Minibinder design against a DUF3127 domain protein

A tryptophan on a strand near the target's C-terminus was the most distinctive residue of the site, which also held a second tryptophan, two arginines and a helical histidine. The target was a DUF3127 domain-containing protein from Allomuricauda, and the binder a helical protein of 90 residues. All structures and binding outcomes here were computational estimates, and none was measured.

Target sequence: MDIDIIGVVHHKGEIETFGQNGFQKATVTMMTVEQNPQYYPVELWQHNTDLLDDLEEGKNYKIRCGLRGRIGETQNGSRAFLSLVGWKVTPL

Starting binder: MSRAERRAIRELEAFVPEASREFLEELLKAMEEADKLLEEGKPFNEVLKKVKKKMGDEITFAMFMLVIDVVMDGKSIKVIIERLKELLNQ

Backbone model:
């Protein structure tokens, strides 16, 4: 299931590496252009960290994202986690 | 089967009814190309870039989301490929 996040790049995160398997991720915070702005963390995974080069803070983009949900264990028990996984950038 | 493999199969089975036969045939080609490159020992990021260049963003992302857990678990993606072949033959 895909959705489009449309807005301004509020912040470009750095590429981080996680776990023993070397999973690479960067998070781009998107801010919607509306009266009450919303802030969405768009994650770029593995090869899609290259999309950082197409994004400038303060500029408008549409980022097509897949939804990835998982169950994780926390101090307070099991809970669901959702990621917005960006895979296509369109300048606006 | 491992947990990663079982999850990948469930996700594939949920995906197949939502996609055209043409898309699924391209998905199978992408998975077969990825499997070949992975068997050659190429890093996963390089495999994904090569498949993207050959087959485009949409097919590659669909494949990526279906295989990532299995690849990161160090397992072959052949079980996913074989299941997709079975589903295409129904």
């Amino acid at each position: 299931m895909d959705i489009d996040i449309i807005g301004v790049v509020h912040h470009k995160g750095e590429i981080e590496t996680f776990g023993q398997n070397g999973f690479q991720k960067a998070t781009v915070t998107m801010m919607t252009v509306e009266q009450n702005p919303q802030y969405y963390p768009v994650e770029l995974w593995q090869h899609n960290t290259d999309l950082l080069d197409d994004l400038e803070e303060g500029k408008n983009y549409k980022i097509r994202c897949g939804l990835r949900g998982r169950i994780g264990e926390t101090q307070n028990g099991s809970r669901a986690f959702l990621s917005l996984v960006g895979w296509k950038v369109t300048p606006l | 089967m491992s947990r990663a493999e079982r999850r990948a199969i469930r996700e594939l089975e949920a995906f197949v009814p939502e996609a055209s036969r043409e898309f699924l045939e391209e998905l199978l080609k992408a998975m077969e190309e990825a499997d070949k490159l992975l068997e050659e020992g190429k890093p996963f990021n390089e495999v994904l870039k090569k498949v993207k260049k050959k087959m485009g963003d949409e097919i590659t992302f669909a494949m990526f989301m279906l295989v990532i857990d299995v690849v990161m678990d160090g397992k072959s993606i052949k079980v996913i490929i074989e299941r997709l072949k079975e589903l295409l033959n129904q």

Binder helix 4 lay across the target's Phe23, Trp45 and Trp87, helix 3 met Gln46 and His47, and helix 1 approached Arg68. Each candidate was built from, and compared with, the current lead, initially the starting binder. Mutations were always in the binder.

Candidate 1. With lysine in place of Asp57 and isoleucine in place of Phe61, both in helix 4, predicted affinity was far lower. Both original residues had rested against target Trp87, and Phe61 also covered Gly66 and Val85. No reliable binding pose emerged, perhaps because branched isoleucine could not replace a flat ring, though the charge reversal may also have mattered.

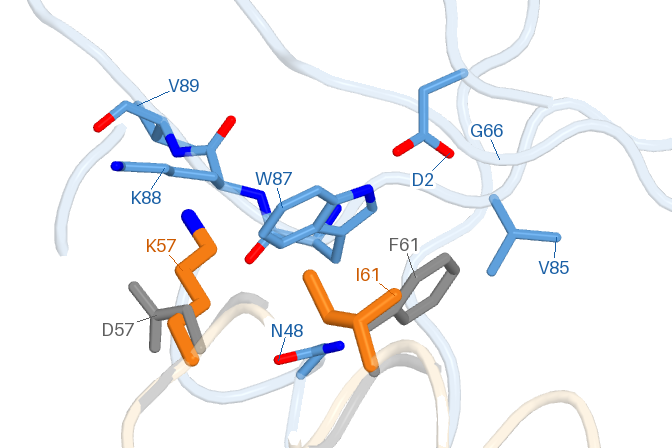
Isoleucine in place of Phe61 and lysine in place of Asp57, overlaid on the earlier pose near target Gly66, Val85 and Trp87, with old side chains gray, new ones orange and target residues blue. Here and below, any dashes link polar atoms that lie close in one sampled model; the text goes by what most predictions agree on, which may be fewer bonds.

Candidate 2. Arginine in place of Glu11 (helix 1) and aspartate in place of Leu48 (helix 3) sent computed binding sharply down. Glu11 had only grazed target Arg68; the arginine hydrogen-bonded to the Gly69 backbone but pressed its positive charge against Arg68. Asp48 added a hydrogen bond to target His47, while binder Asn45 lost one to Gln24. Repulsion and the loss of leucine's nonpolar surface were plausible costs.

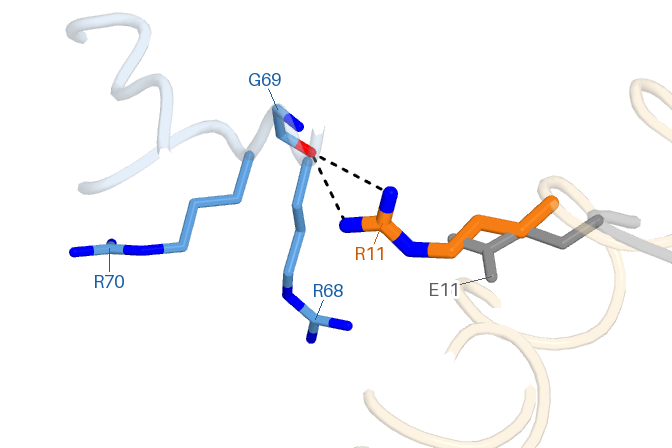
Arginine in place of Glu11, with target Arg68, Gly69 and Arg70.

Candidate 3. Aspartate in place of Glu11, tyrosine in place of Phe44 (helix 3) and leucine in place of Phe64 (helix 4) were predicted to stabilize the complex. Tyr44 settled against target Gln46, which phenylalanine had only brushed. Asp11 had no lasting contact, and Leu64 largely withdrew from target Trp45, Gln46 and His47. Binder Met65 gained a backbone hydrogen bond to Arg68, and Ile68 reached Gln46, suggesting that helix 4 had reseated. No mutation could be credited alone; all three entered the current lead.

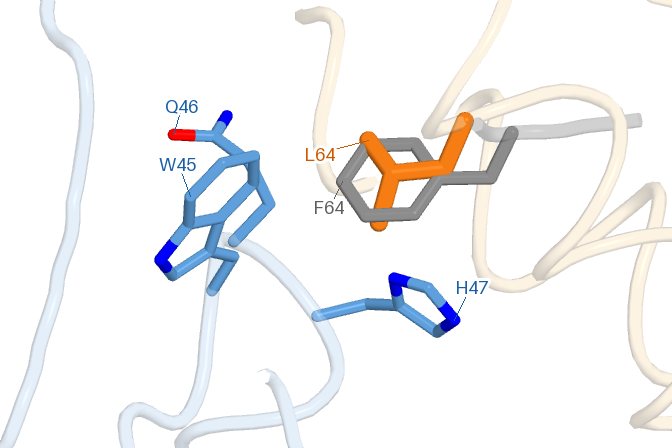
Leucine in place of Phe64, with target Trp45, Gln46 and His47.

Candidate 4. Predicted affinity was much lower with glycine in place of Leu48, isoleucine in place of Lys49 and leucine in place of Phe61. The mutations removed helix 3's leucine from target Gln46 and His47, its salt bridge to Asp50, and helix 4's ring from Trp87. The binder could not be placed with confidence.

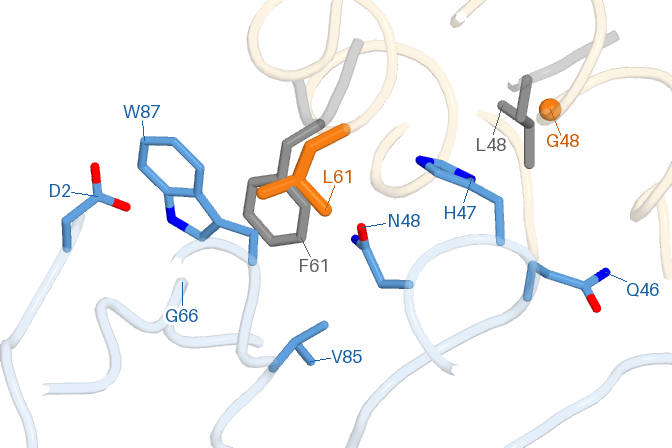
Leucine in place of Phe61 and glycine in place of Leu48, with target Gln46, His47, Val85 and Trp87.

Candidate 5. Phenylalanine in place of Tyr44, methionine in place of Leu48 and tyrosine in place of Phe61 were predicted to destabilize the complex greatly. Phe44 and Tyr61 kept their predecessors' partners, but Met48 lost target Gln46 and binder Met65 lost Val85. These modest shifts did not fully explain the drop; tyrosine's hydroxyl may have suited the nonpolar patch poorly.

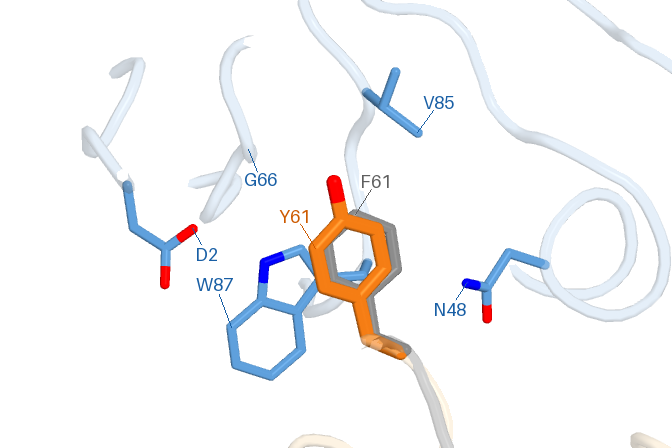
Tyrosine in place of Phe61, with target Gly66, Val85 and Trp87.

Candidate 6. Computed binding went down with glutamine in place of Arg7 (helix 1), methionine in place of Phe61 and threonine in place of Val71 (helix 4). Gln7 stayed against target Arg70 without the like charge, and binder Asp11 formed a salt bridge there. Thr71 gained a backbone hydrogen bond to target Asn21 as Met72 lost its own. Met61 no longer covered target Gly66, and binder Asn45 lost its hydrogen bond to Gln46.

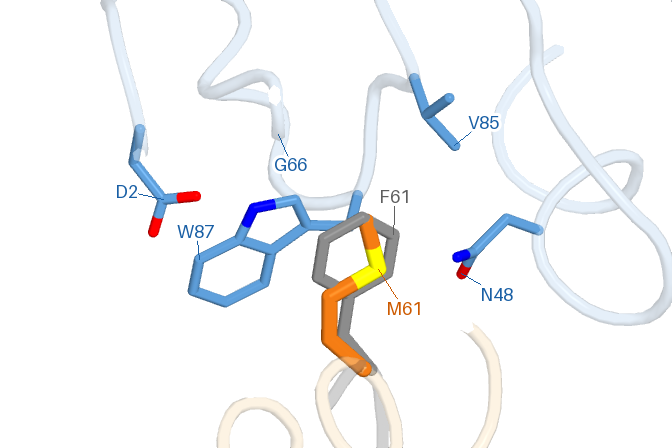
Methionine in place of Phe61, with target Gly66, Val85 and Trp87.

Candidate 7. Lysine in place of Tyr44, arginine in place of Glu58 (helix 4) and leucine in place of Phe61 gave far lower predicted affinity. Tyr44 had leaned on target Gln46, and the other two on Trp87. With two rings gone and positive charge added, no dependable pose remained to show which mattered most.

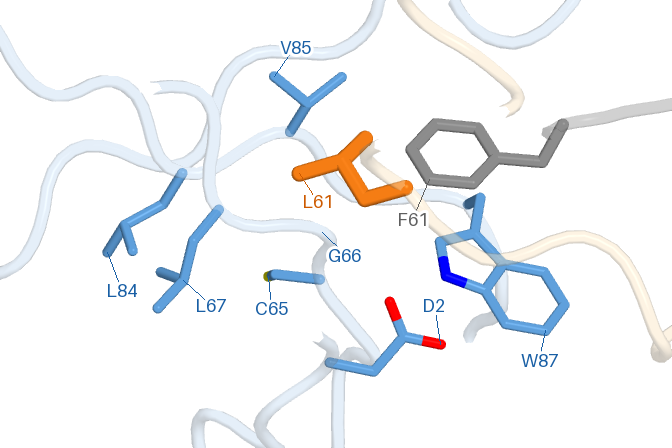
Leucine in place of Phe61, overlaid on the earlier pose near target Gly66, Val85 and Trp87.

Candidate 8. Isoleucine in place of Arg7, isoleucine in place of Leu12 (helix 1) and proline in place of Asp69 (helix 4) were predicted to destabilize the complex. Position 7 lost touch with target Arg70, and position 12 stayed off the interface. Proline gave up the salt bridge to target Arg68 and, lacking a backbone NH, may have distorted the helix; nearby Met72 stopped packing against target Asn21.

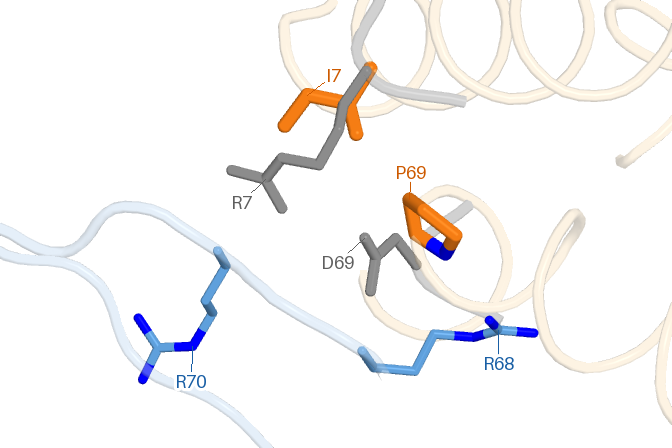
Isoleucine in place of Arg7 and proline in place of Asp69, with target Arg68 and Arg70.

Candidate 9. Isoleucine in place of Leu64 and lysine in place of Met65, both in helix 4, brought computed binding steeply down. Leu64 had hardly met the target, whereas Met65 had lain against its Trp45 and Val85. A charge on that hydrophobic surface, close to target Arg68, was the likelier reason that no trustworthy pose formed.

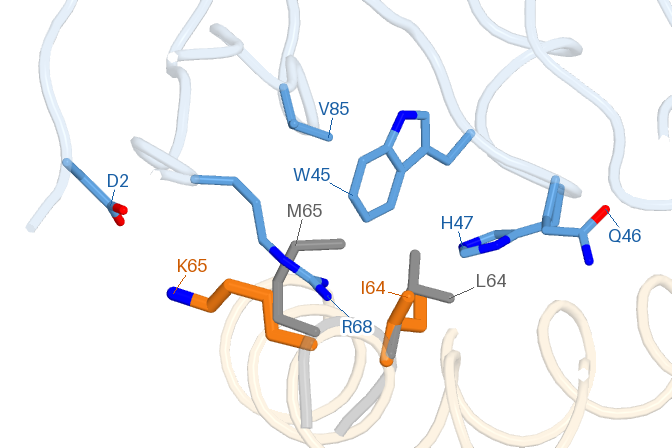
Lysine in place of Met65 and isoleucine in place of Leu64, with target Trp45, Arg68 and Val85.

Candidate 10. For alanine in place of Tyr44, proline in place of Phe61 and lysine in place of Ile68, predicted affinity was far lower. The binding pose became uncertain. Two contacting rings were removed, proline risked bending helix 4, and a charge replaced the isoleucine that had fitted against target Phe23 and Gln46.

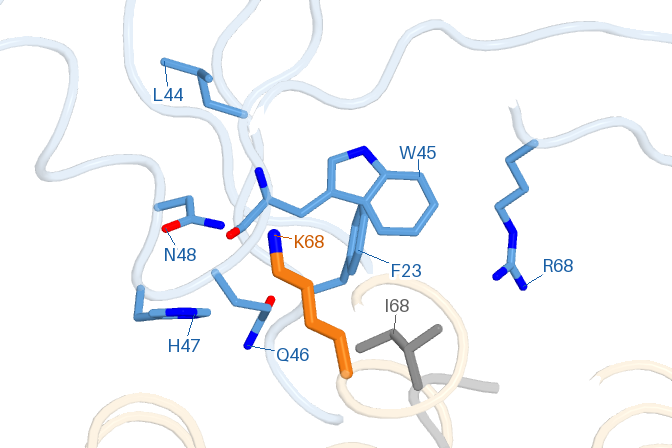
Lysine in place of Ile68, overlaid on the earlier pose near target Phe23, Trp45 and Gln46.

Candidate 11. Tyrosine in place of Met65 and isoleucine in place of Asp69 were predicted to destabilize the complex severely. A rigid ring may have fitted target Trp45 and Val85 less well than flexible methionine, and isoleucine could not pair with Arg68. No convincing pose was found.

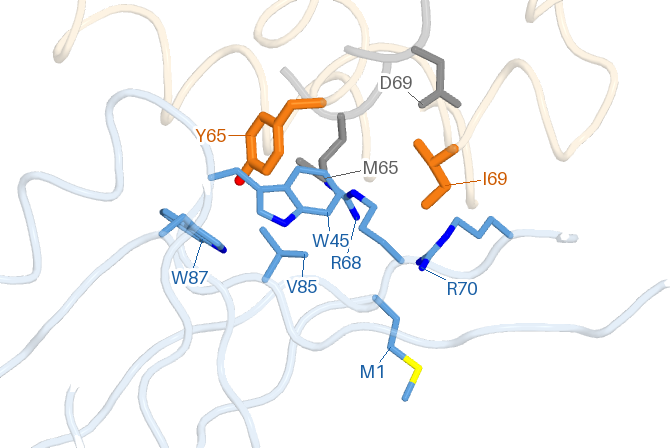
Tyrosine in place of Met65 and isoleucine in place of Asp69, with target Trp45, Arg68 and Val85.

Candidate 12. With histidine in place of Leu48, tryptophan in place of Phe61 and leucine in place of Met72 (helix 4), computed binding went far down. His48 added contact with target Asn48 and a hydrogen bond to the His47 backbone, and Trp61 kept phenylalanine's partners. However, Leu72 held only target Phe23, losing Asn21, and helix 3 lost its hydrogen bond to Gln46 and salt bridge to Asp50. The larger rings may have shifted the binder.

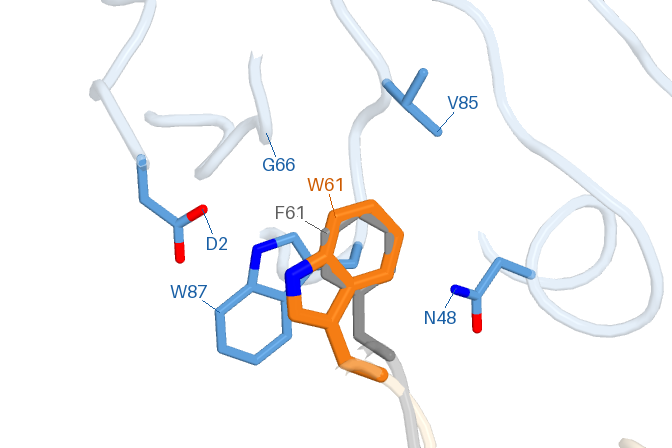
Tryptophan in place of Phe61, with target Gly66, Val85 and Trp87.

Candidate 13. Serine in place of Glu58 and glutamine in place of Met65 left predicted affinity much lower. Ser58 still touched target Trp87. Gln65 kept the backbone hydrogen bond to Arg68 but left Trp45 and Val85, suggesting that a polar amide suited them poorly. Binder Tyr44 also lost Gln46.

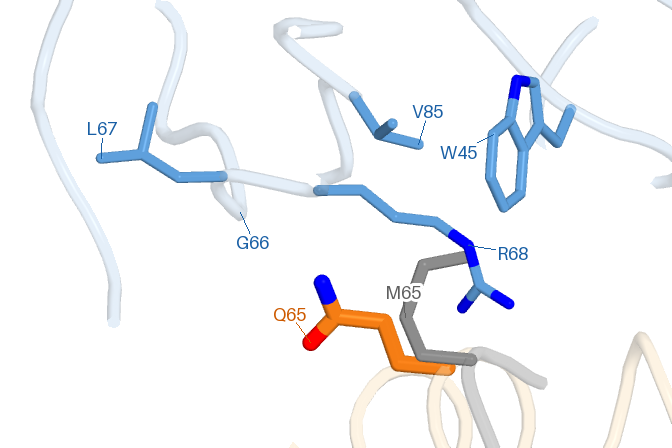
Glutamine in place of Met65, with target Trp45, Arg68 and Val85.

Candidate 14. Glutamine in place of Arg7, alone, sent computed binding up. As in candidate 6, contact with target Arg70 survived and binder Asp11 formed a salt bridge to it; Met72 also reached target Gly22. Removing the positive charge probably relieved repulsion and freed the aspartate to pair. This became the current lead.

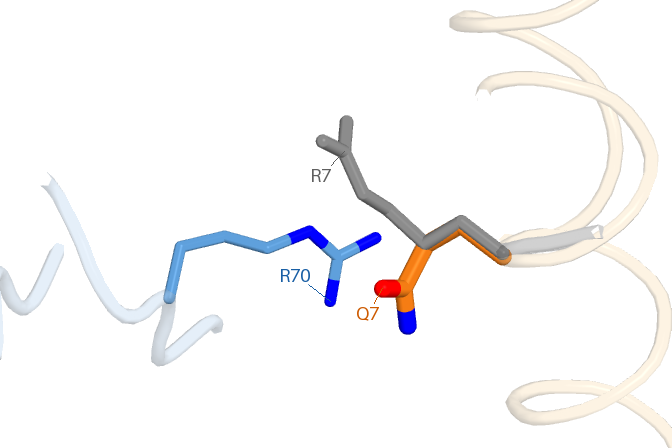
Glutamine in place of Arg7, with target Arg70.

Candidate 15. Arginine in place of Lys36 (helix 2), with valine in place of Met63 and alanine in place of Asp73 (helix 4), left predicted affinity essentially unchanged. Positions 36 and 63 stayed clear of the target, and 73 only skimmed its Asn21. Binder Thr60 and Leu64 gained contact with target His47 to no evident benefit, and the mutations were not kept.

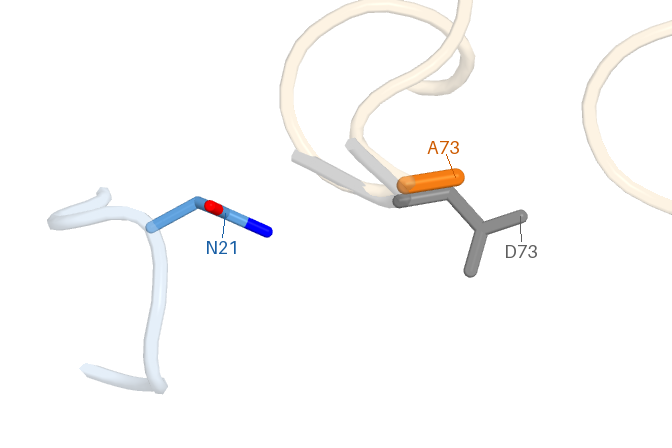
Alanine in place of Asp73, with target Asn21.

Candidate 16. Methionine in place of Phe61, alone, was predicted to destabilize the complex greatly. It still touched target Val85 and Trp87 but left Gly66, while binder Met65 moved from Trp45 to Arg68. Glycine has no side chain, so a flat ring could probably lie on that strand more closely than a narrow chain.

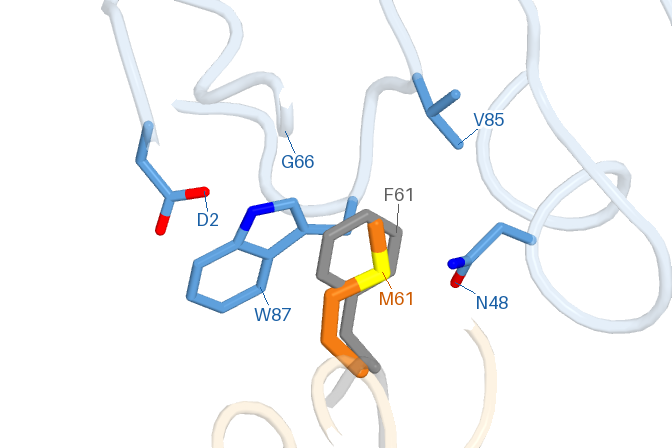
Methionine in place of Phe61, with target Gly66, Val85 and Trp87.

Candidate 17. Predicted affinity was higher with alanine in place of Lys50 (helix 3) and threonine in place of Val67 (helix 4). Neither position held a steady target contact before or after. Binder Thr60 gained target His47, but had done so without benefit in candidate 15, so the contacts left the gain unexplained. Both mutations were kept.

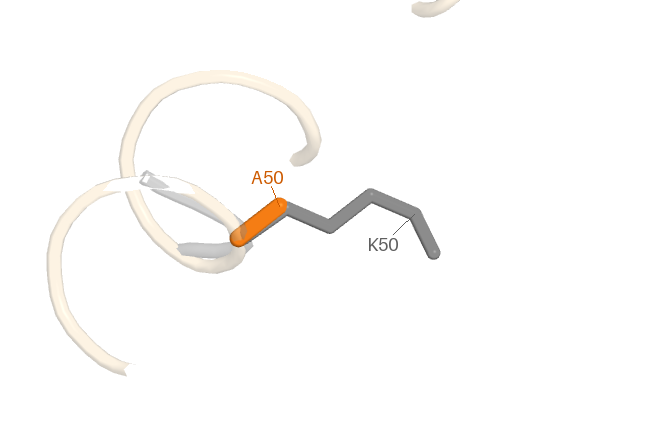
Alanine in place of Lys50, with no target residue near enough to show.

Candidate 17 was the best design overall, carrying Gln7, Asp11, Tyr44, Ala50, Leu64 and Thr67. Its interface was modelled with confidence, and its predicted affinity was far higher than at the start.

Final binder: MSRAERQAIRDLEAFVPEASREFLEELLKAMEEADKLLEEGKPYNEVLKAVKKKMGDEITFAMLMLTIDVVMDGKSIKVIIERLKELLNQ

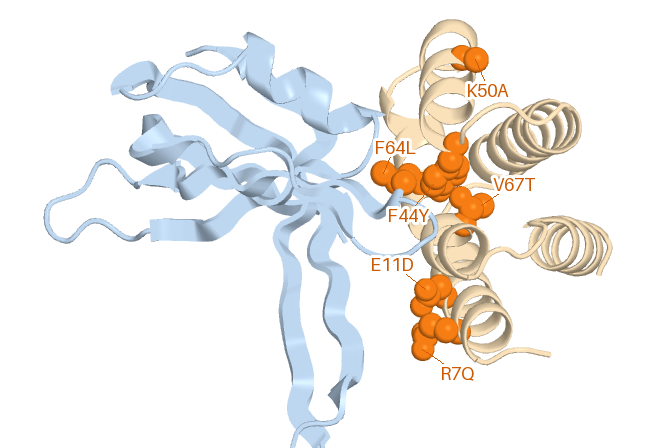
The final complex, with the target pale blue, the binder pale orange and side chains differing from the start as orange spheres.

The predictions favored a hydrophobic face on binder helix 4: phenylalanine at 61 over target Gly66, Val85 and Trp87, methionine at 65 on Trp45 and Val85, and Ile68 and Met72 against Phe23. On helix 3, they favored Tyr44, Asn45 and Leu48 around target Gln46 and His47, with Lys49 pairing with Asp50. Near target Arg68 and Arg70, they favored neutral glutamine at binder position 7 and aspartates at 11 and 69. Only positions 7 and 61 were tested singly, so the other preferences were less certain. The predictions argued against positive charge facing those arginines, proline in helix 4, polar or charged side chains on its hydrophobic face, and every replacement tried for Phe61, even the aromatic ones.